Exploring a minibinder against ribosomal protein bS20

The starting design is a helical minibinder of 82 residues that lays its first two helices against its target, the bacterial small ribosomal subunit protein bS20. All structures and binding effects described here come from computation, and none has been measured.

The target sequence is MTQVPEVIEIPNIRSAEKRMRQNEKRWRLNRTRKIALKSVIRQIRLHLASQDKESARSLLPELAQAADKAARHHTIHKNKASRIKSRWTKKVESL

The starting binder sequence is SDKDADELEDLLIDLFFALMASGADPKELVRIIDEFEDLMDGGPSPKMIKEVKKILDELEKKYKDPKIAKIIKKAKKALKKL

Computed backbone of the complex, before any changes:
């Protein structure tokens, strides 16, 4: 009748807590890596809003580098990196 | 989830381009999109969801373009999934 709470509950709790801490660390690392990509996108947005096609176009190589780096580090999926590059290039060129 | 947040970000980008095409004031457009990004950077929370929805509602009232309305409806759906 005596059911000793197995260390299983304690190890299971510690395992879940470890996964949560690792997920939080990964989220913060991914946020930091996204900052560079978001910064380039924000600069392109500012230039597009000002109708400055040439300045926006000059940032497209930087956008591609930041998107590819984010994908290489698994901050974003490679398909999202491709979509970001394609959508912003199309918009810049259509200005 | 990360997938739902990515969907919302994509829709906010679509909204930015649609607002530009409709002739929205560039200074207001930049301010509004920067506000969206600041709210999104804080991560999902009841406050973030409420404030993003408030901005979307204001844009829906101000801009009557059916394309903008369609994007806003999709963005509201994505927002609720967070």
């Amino acid at each position: 009748m005596t059911q000793v709470p197995e260390v299983i509950e304690i190890p299971n709790i510690r395992s879940a807590e470890k996964r949560m801490r690792q997920n939080e660390k990964r989220w913060r690392l991914n946020r930091t890596r996204k900052i560079a990509l978001k910064s380039v996108i924000r600069q392109i947005r500012l230039h597009l809003a000002s109708q400055d096609k040439e300045s926006a176009r000059s940032l497209l190589p930087e956008l591609a580098q930041a998107a590819d780096k984010a994908a290489r580090h698994h901050t974003i999926h490679k398909n999202k990196a491709s979509r970001i590059k394609s959508r912003w290039t199309k918009k810049v060129e259509s200005l | 989830s990360d997938k739902d947040a990515d969907e919302l970000e994509d829709l906010l980008i679509d909204l930015f381009f649609a607002l530009m095409a409709s002739g929205a004031d560039p200074k207001e457009l930049v301010r509004i999109i920067d506000e969206f990004e600041d709210l999104m950077d804080g991560g999902p929370s009841p406050k973030m969801i409420k404030e993003v929805k408030k901005i979307l509602d204001e844009l829906e009232k101000k801009y009557k373009d059916p394309k903008i309305a369609k994007i806003i409806k999709k963005a509201k759906k994505a927002l609720k999934k967070l």

On the binder's first helix, Asp6 and Glu9 form salt bridges with target Lys80, Asp10 with Arg83, and Asp14 with Arg87. Binder Ile13, Phe16, Phe17 and Met20 lie against a patch made of target Arg45, Leu48, Trp88 and Lys91. On the second helix, Pro26, Val30 and Ile33 rest on target Ala49, Leu46 and Arg45, while Asp34, Glu37 and Asp41 pair with the basic stretch of Lys38, Arg42 and Arg45. Each mutant is compared with the parent sequence, meaning the best design up to that point.

What does p.Ile33Met do in the second helix? It is predicted to be helpful. Both the old and the new side chain lie against target Arg45, so the contacts alone do not explain the gain. Unbranched, flexible methionine may fit better along the hydrocarbon stem of the arginine. Met33 enters the parent sequence.

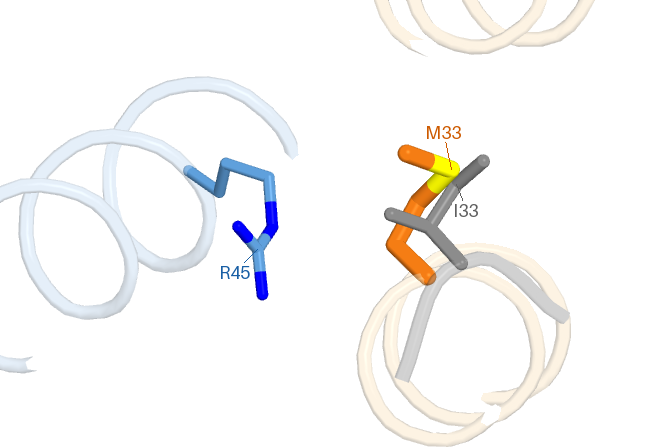
The p.Ile33Met mutation beside target Arg45, with the old side chain gray, the new one orange and target residues blue, as in all the close-ups. Only one of the repeated predictions is pictured each time, with dashes for its possible hydrogen bonds; the description keeps to bonds found in a majority of the models.

How does p.Met33Gln compare at the same position? Predicted affinity is lower. Glutamine still leans on target Arg45, but elsewhere binder Asp6 loses its hold on target Lys80. Glutamine resembles methionine in length but has a polar tip, which suggests that this spot prefers a nonpolar group. Met33 stays.

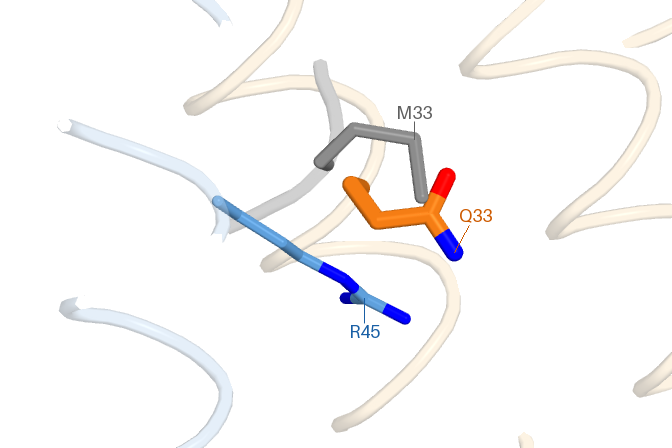
The p.Met33Gln mutation beside target Arg45.

What follows from p.Ile13Thr, in the first helix? Predicted affinity is higher. In the parent sequence, Ile13 touches target Arg87 and Trp88, and threonine keeps both partners. A smaller side chain with a hydroxyl may suit this border between charged and aromatic surface, although no new contact confirms that. Thr13 is carried forward.

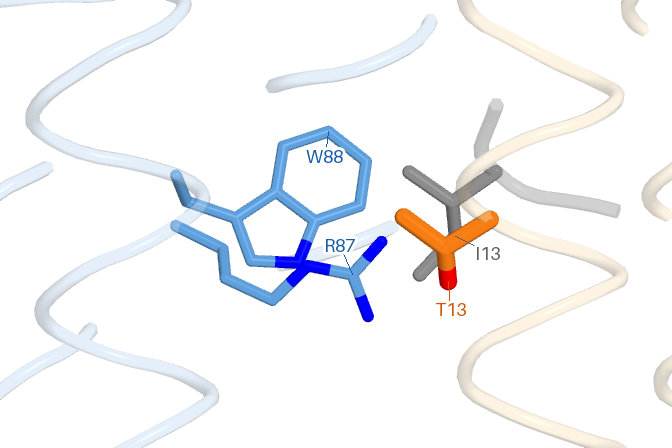
The p.Ile13Thr mutation with target Arg87 and Trp88.

How does the binder respond to p.Lys67Glu, in its fourth helix? The mutation is predicted to be helpful. Neither residue makes steady contact with the target. Elsewhere, binder Phe17 gains target Leu48, while Thr13 leaves Arg87 and Phe16 leaves Trp88. One possible reason for the gain is that a more negative binder suits so basic a target. Glu67 joins the parent sequence.

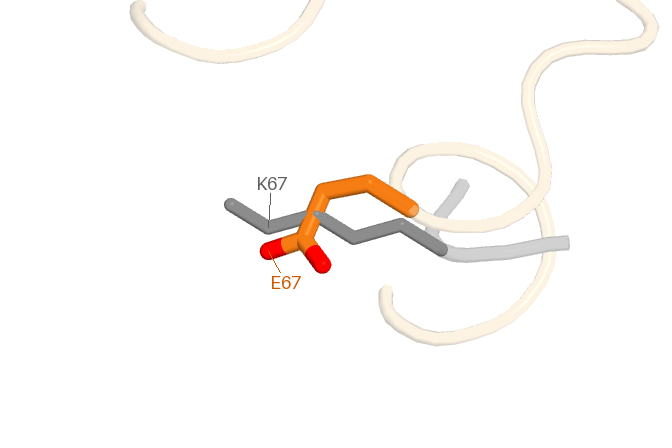
The p.Lys67Glu mutation, with no target residue close enough to be drawn.

What happens with p.Asp10Asn+p.Met20Asn, both in the first helix? Predicted affinity is much lower. Asp10 forms salt bridges with target Arg83 and Arg87 and also has a backbone hydrogen bond with Arg87, whereas neutral Asn10 only grazes Arg87. Met20 covers target Leu48 and Leu95, whereas Asn20 sits against Ala49 and hydrogen-bonds to its backbone. The binder shifts, and its Asp14 loses Arg87. The lost charge, the lost nonpolar packing or both could be responsible, and neither mutation is kept.

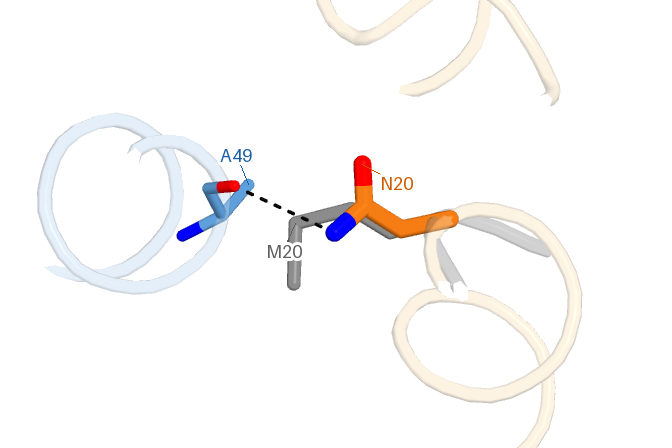
The p.Met20Asn mutation near target Ala49, with the old binder laid onto the new pose.

What is the effect of p.Phe17Arg, also in the first helix? It is predicted to be very harmful. Phe17 nestles among target Leu48, Trp88, Lys91 and Leu95, while arginine merely brushes Ala49. The binder moves, and its Asp6 and Glu9 part from target Lys80. A charged group is probably a poor substitute for an aromatic ring in this largely nonpolar patch, so Phe17 remains.

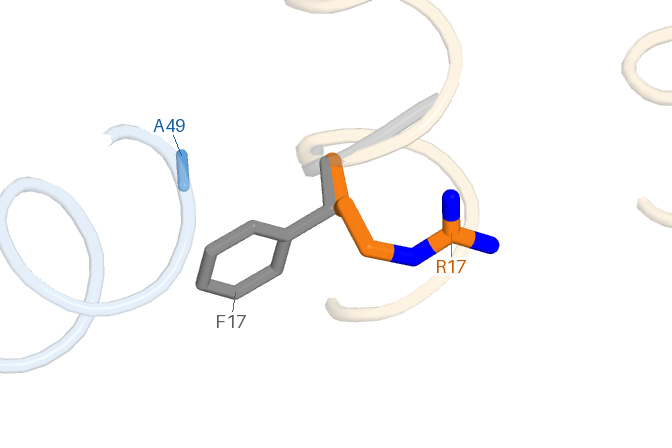
The p.Phe17Arg mutation near target Ala49, with the old binder laid onto the new pose.

And what about p.Phe17Lys? Predicted affinity again falls steeply. Lysine finds no lasting partner in place of the ring's contacts. In the shifted pose, binder Glu9 loses target Lys80 and Asp10 loses its salt bridge to Arg83. A long hydrocarbon stem apparently cannot stand in for the ring, and the parent sequence is unchanged.

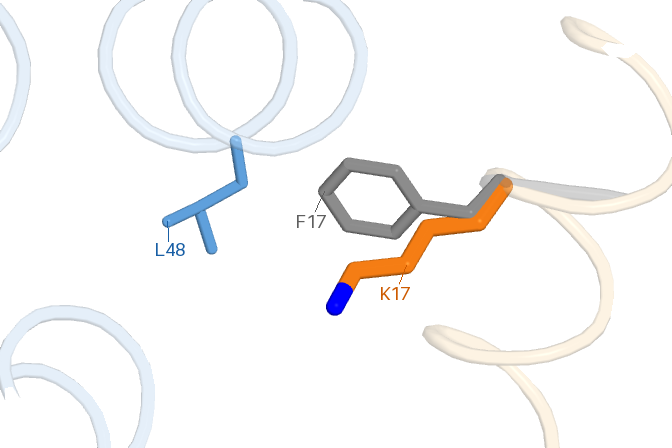
The p.Phe17Lys mutation near target Leu48, with the old binder laid onto the new pose.

Where does p.Asp2His+p.Asp10Gln lead? The pair is predicted to be strongly harmful. Position 2, near the binder's amino terminus, has no steady target contact before or after. Gln10 makes only glancing contact with target Arg83 and Arg87, giving up the aspartate's salt bridges and hydrogen bond, and binder Asp6 stops packing against Lys80. Position 10 is the likelier cause, but both mutations remove a negative charge and neither is tested alone. Both are discarded.

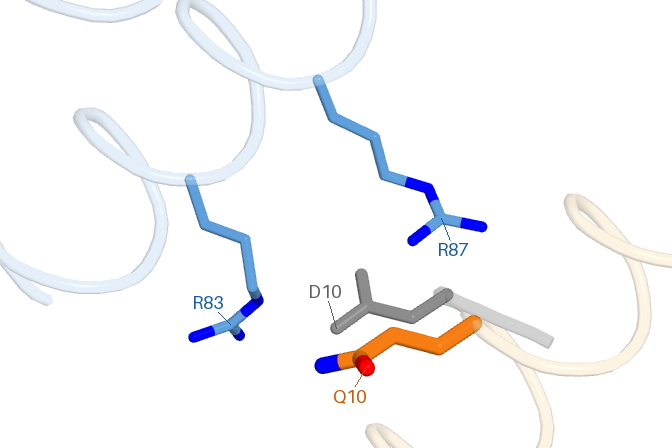
The p.Asp10Gln mutation with target Arg83 and Arg87.

How does p.Met20Leu+p.Glu37Asp fare, with one mutation in each interface helix? Predicted affinity rises. Leu20 keeps methionine's contact with target Leu48, though not with Leu95, and the shorter Asp37 preserves the salt bridge to target Arg45. Each mutation retains the chemical character of its position, but the contacts do not show why the pair gains or which member matters. Both pass into the parent sequence.

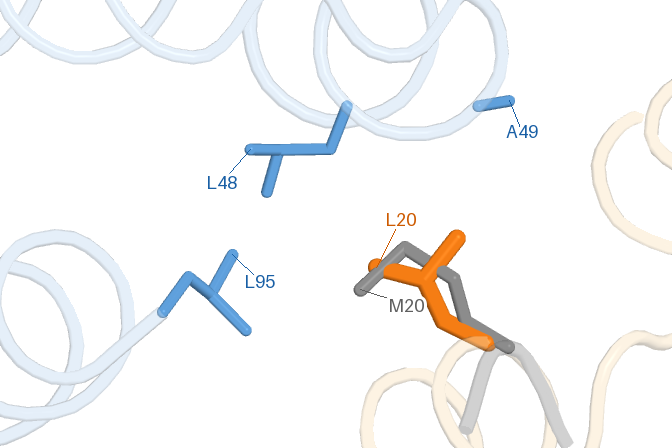
The p.Met20Leu mutation with target Leu48, Ala49 and Leu95.

What does p.Phe16Leu do in the first helix? It is predicted to be severely harmful. Phe16 lies against target Arg45 and Leu48, but the mutant yields no reliable pose, so its contacts cannot be read. Being nonpolar seems insufficient here, and the ring's size or flat face may be needed. Phe16 is retained.

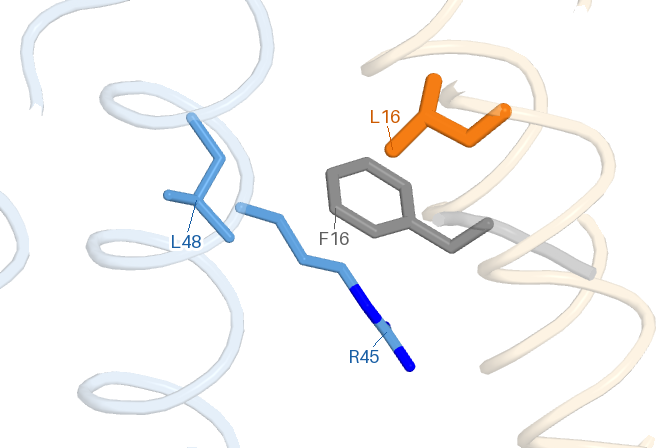
The p.Phe16Leu mutation with target Arg45 and Leu48.

What comes of p.Asp14Ala, in the same helix? Predicted affinity is lower. Asp14 forms salt bridges with target Arg87 and Lys91, while alanine has no steady partner. The binder slides, with its Asp6 moving from target Lys80 to Arg87 and its Glu9 also losing Lys80. The aspartate probably helps hold the helix in register, and it stays.

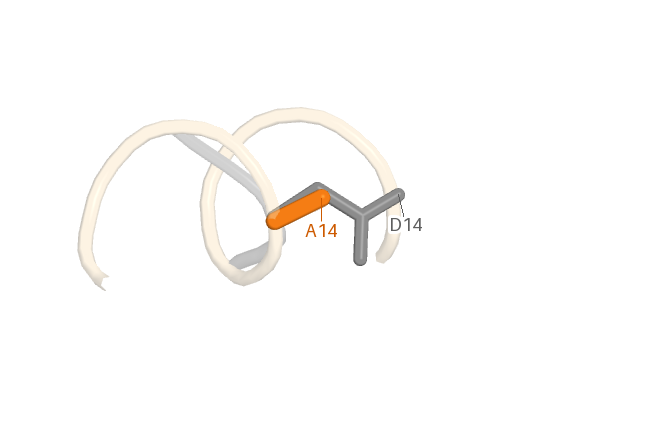
The p.Asp14Ala mutation, with the old binder laid onto the new pose and no target residue close enough to be drawn.

How about p.Glu35Leu, in the second helix? It is predicted to be very harmful. Neither side chain steadily touches the target, yet binder Phe16 and Leu20 lose target Leu48, and Phe17 loses Leu95. New contacts appear, including Leu20 with target Ala49. No direct contact explains the result, though losing a negative charge or exposing a nonpolar group may contribute. Glu35 is kept.

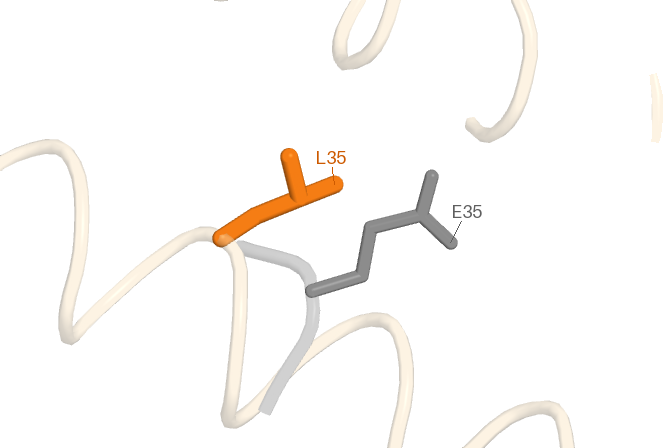
The p.Glu35Leu mutation, with the old binder laid onto the new pose and no target residue close enough to be drawn.

What results from p.Asp6Arg+p.Asp37Ala? Predicted affinity drops sharply. In the parent sequence, Asp6 on the first helix pairs with target Lys80 and Asp37 on the second with Arg45, but the mutant cannot be placed with confidence. Both salt bridges become impossible, and Arg6 would plausibly be repelled by the basic surface. The two effects cannot be separated, and both aspartates stay.

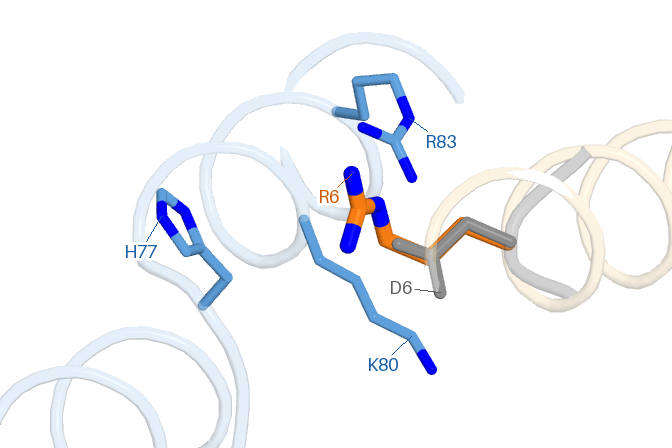
The p.Asp6Arg mutation near target His77, Lys80 and Arg83, with the mutant laid onto the parent sequence's pose.

What does p.Ala5Met bring to the start of the first helix? It is predicted to be harmless, with about the same affinity. Neither residue engages the target steadily, so the added bulk probably has nothing to act on. The parent sequence keeps Ala5.

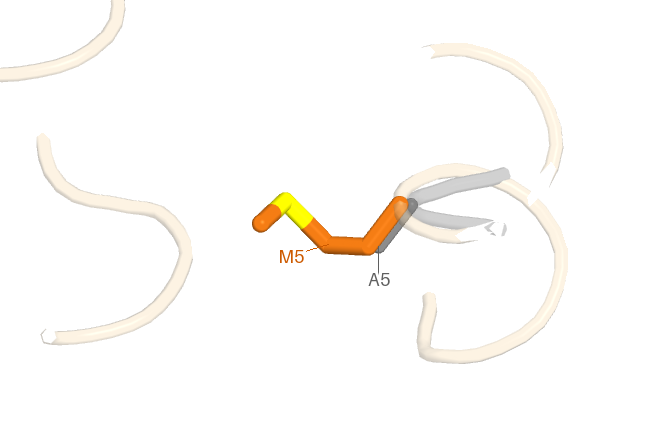
The p.Ala5Met mutation, with no target residue close enough to be drawn.

How does p.Lys53Asn behave in the third helix? Predicted affinity is essentially unchanged. The position has no steady target contact with either residue. Removing a positive charge is thus not enough here, a caution against explaining everything by net charge. Lys53 remains.

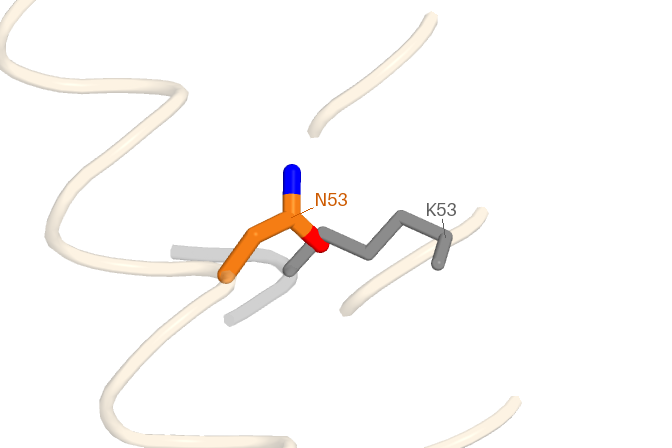
The p.Lys53Asn mutation, with no target residue close enough to be drawn.

What happens with p.Phe16Gln? Predicted affinity is far lower. Glutamine hydrogen-bonds to target Arg45 and lies against Arg45 and Trp88, but the ring's contact with Leu48 is gone. The binder shifts, and its Asp10 trades target Arg83 for Lys80, which Asp6 loses. Together with the leucine mutant, this suggests that the ring itself matters and that a hydrogen bond does not replace it. Phe16 stays.

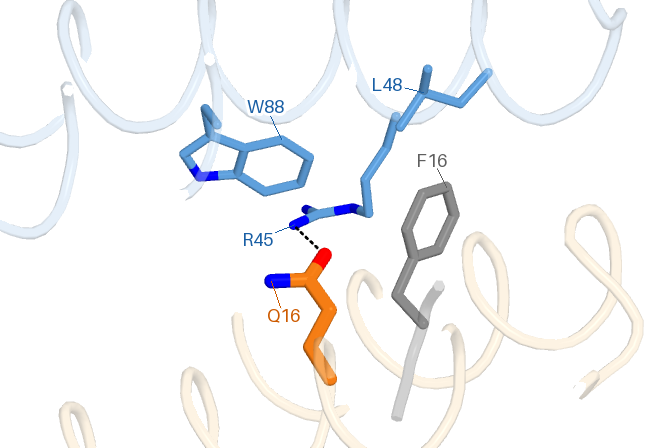
The p.Phe16Gln mutation with target Arg45, Leu48 and Trp88, the old binder laid onto the new pose.

What is the outcome of p.Phe17Ala? It is predicted to be highly harmful. Alanine touches only target Ala49, abandoning Leu48, Trp88, Lys91 and Leu95, and the displaced binder loses its salt bridges to Lys80. Because alanine is uncharged, positive charge cannot account for all the losses at this position. The missing ring is the likely common cause, and Phe17 is retained.

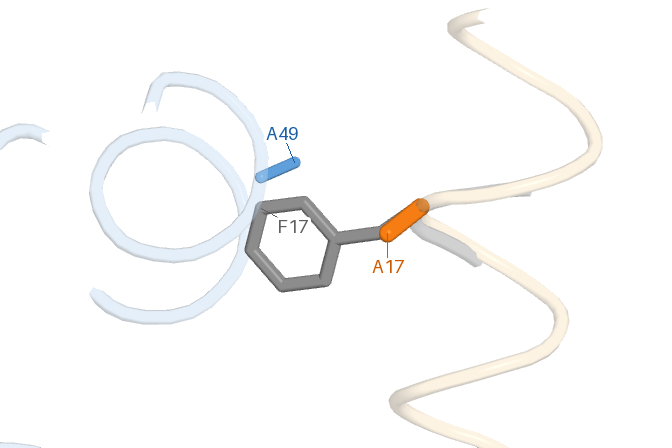
The p.Phe17Ala mutation near target Ala49, with the old binder laid onto the new pose.

What does p.Val30Leu do in the second helix? It is predicted to be harmless, but no better. Valine rests on target Leu46, and leucine reaches Arg45 and Ala49 as well. The site appears to have room for a larger nonpolar group without rewarding it. Val30 stays.

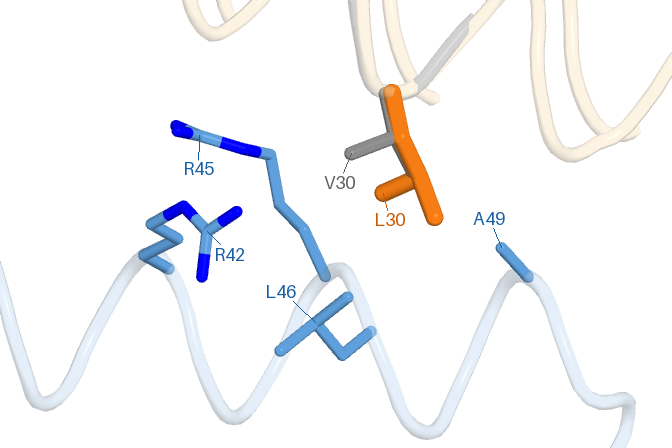
The p.Val30Leu mutation with target Arg42, Arg45, Leu46 and Ala49.

The best design overall carries p.Ile13Thr+p.Met20Leu+p.Ile33Met+p.Glu37Asp+p.Lys67Glu. Its predicted affinity is much higher than that of the starting design, and its interface is modelled with confidence.

The final binder sequence is SDKDADELEDLLTDLFFALLASGADPKELVRIMDEFDDLMDGGPSPKMIKEVKKILDELEKKYKDPEIAKIIKKAKKALKKL

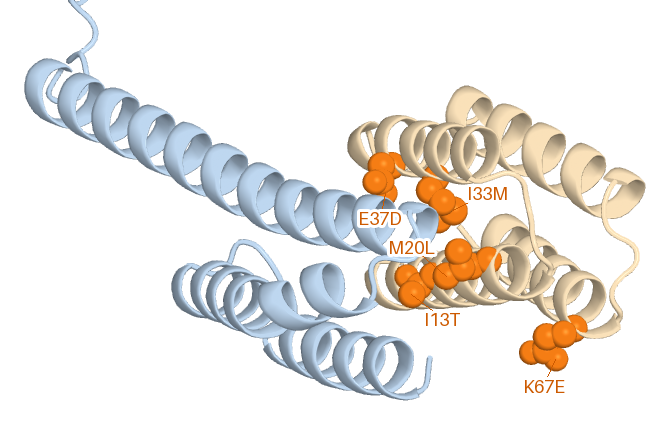
The whole final complex, with the target pale blue, the binder pale orange and the side chains that differ from the start as orange spheres.

For this target, the predictions favor an aromatic center surrounded by acidic side chains. Binder Phe16 lies on target Arg45 and Leu48, and Phe17 sits among Leu48, Trp88, Lys91 and Leu95. Around them, the preferred residues are a small threonine at binder position 13 against Trp88 and Lys91, leucine at 20 against Leu48, valine or leucine at 30 against Leu46, and methionine at 33 along Arg45.

The favored design also answers the target's positive charges. Binder Asp6 and Glu9 meet Lys80, Asp10 meets Arg83 and Arg87, and Asp14 meets Arg87 and Lys91, while Asp34, Asp37 and Asp41 meet Arg42, Arg45 and Lys38 respectively. Of these, only Asp14 is tested alone, so the individual worth of the others is less certain. Away from the interface, glutamate is favored at binder positions 35 and 67. The predictions argue against replacing either phenylalanine, putting polar glutamine at position 33, or trading the acidic residues for neutral or basic ones.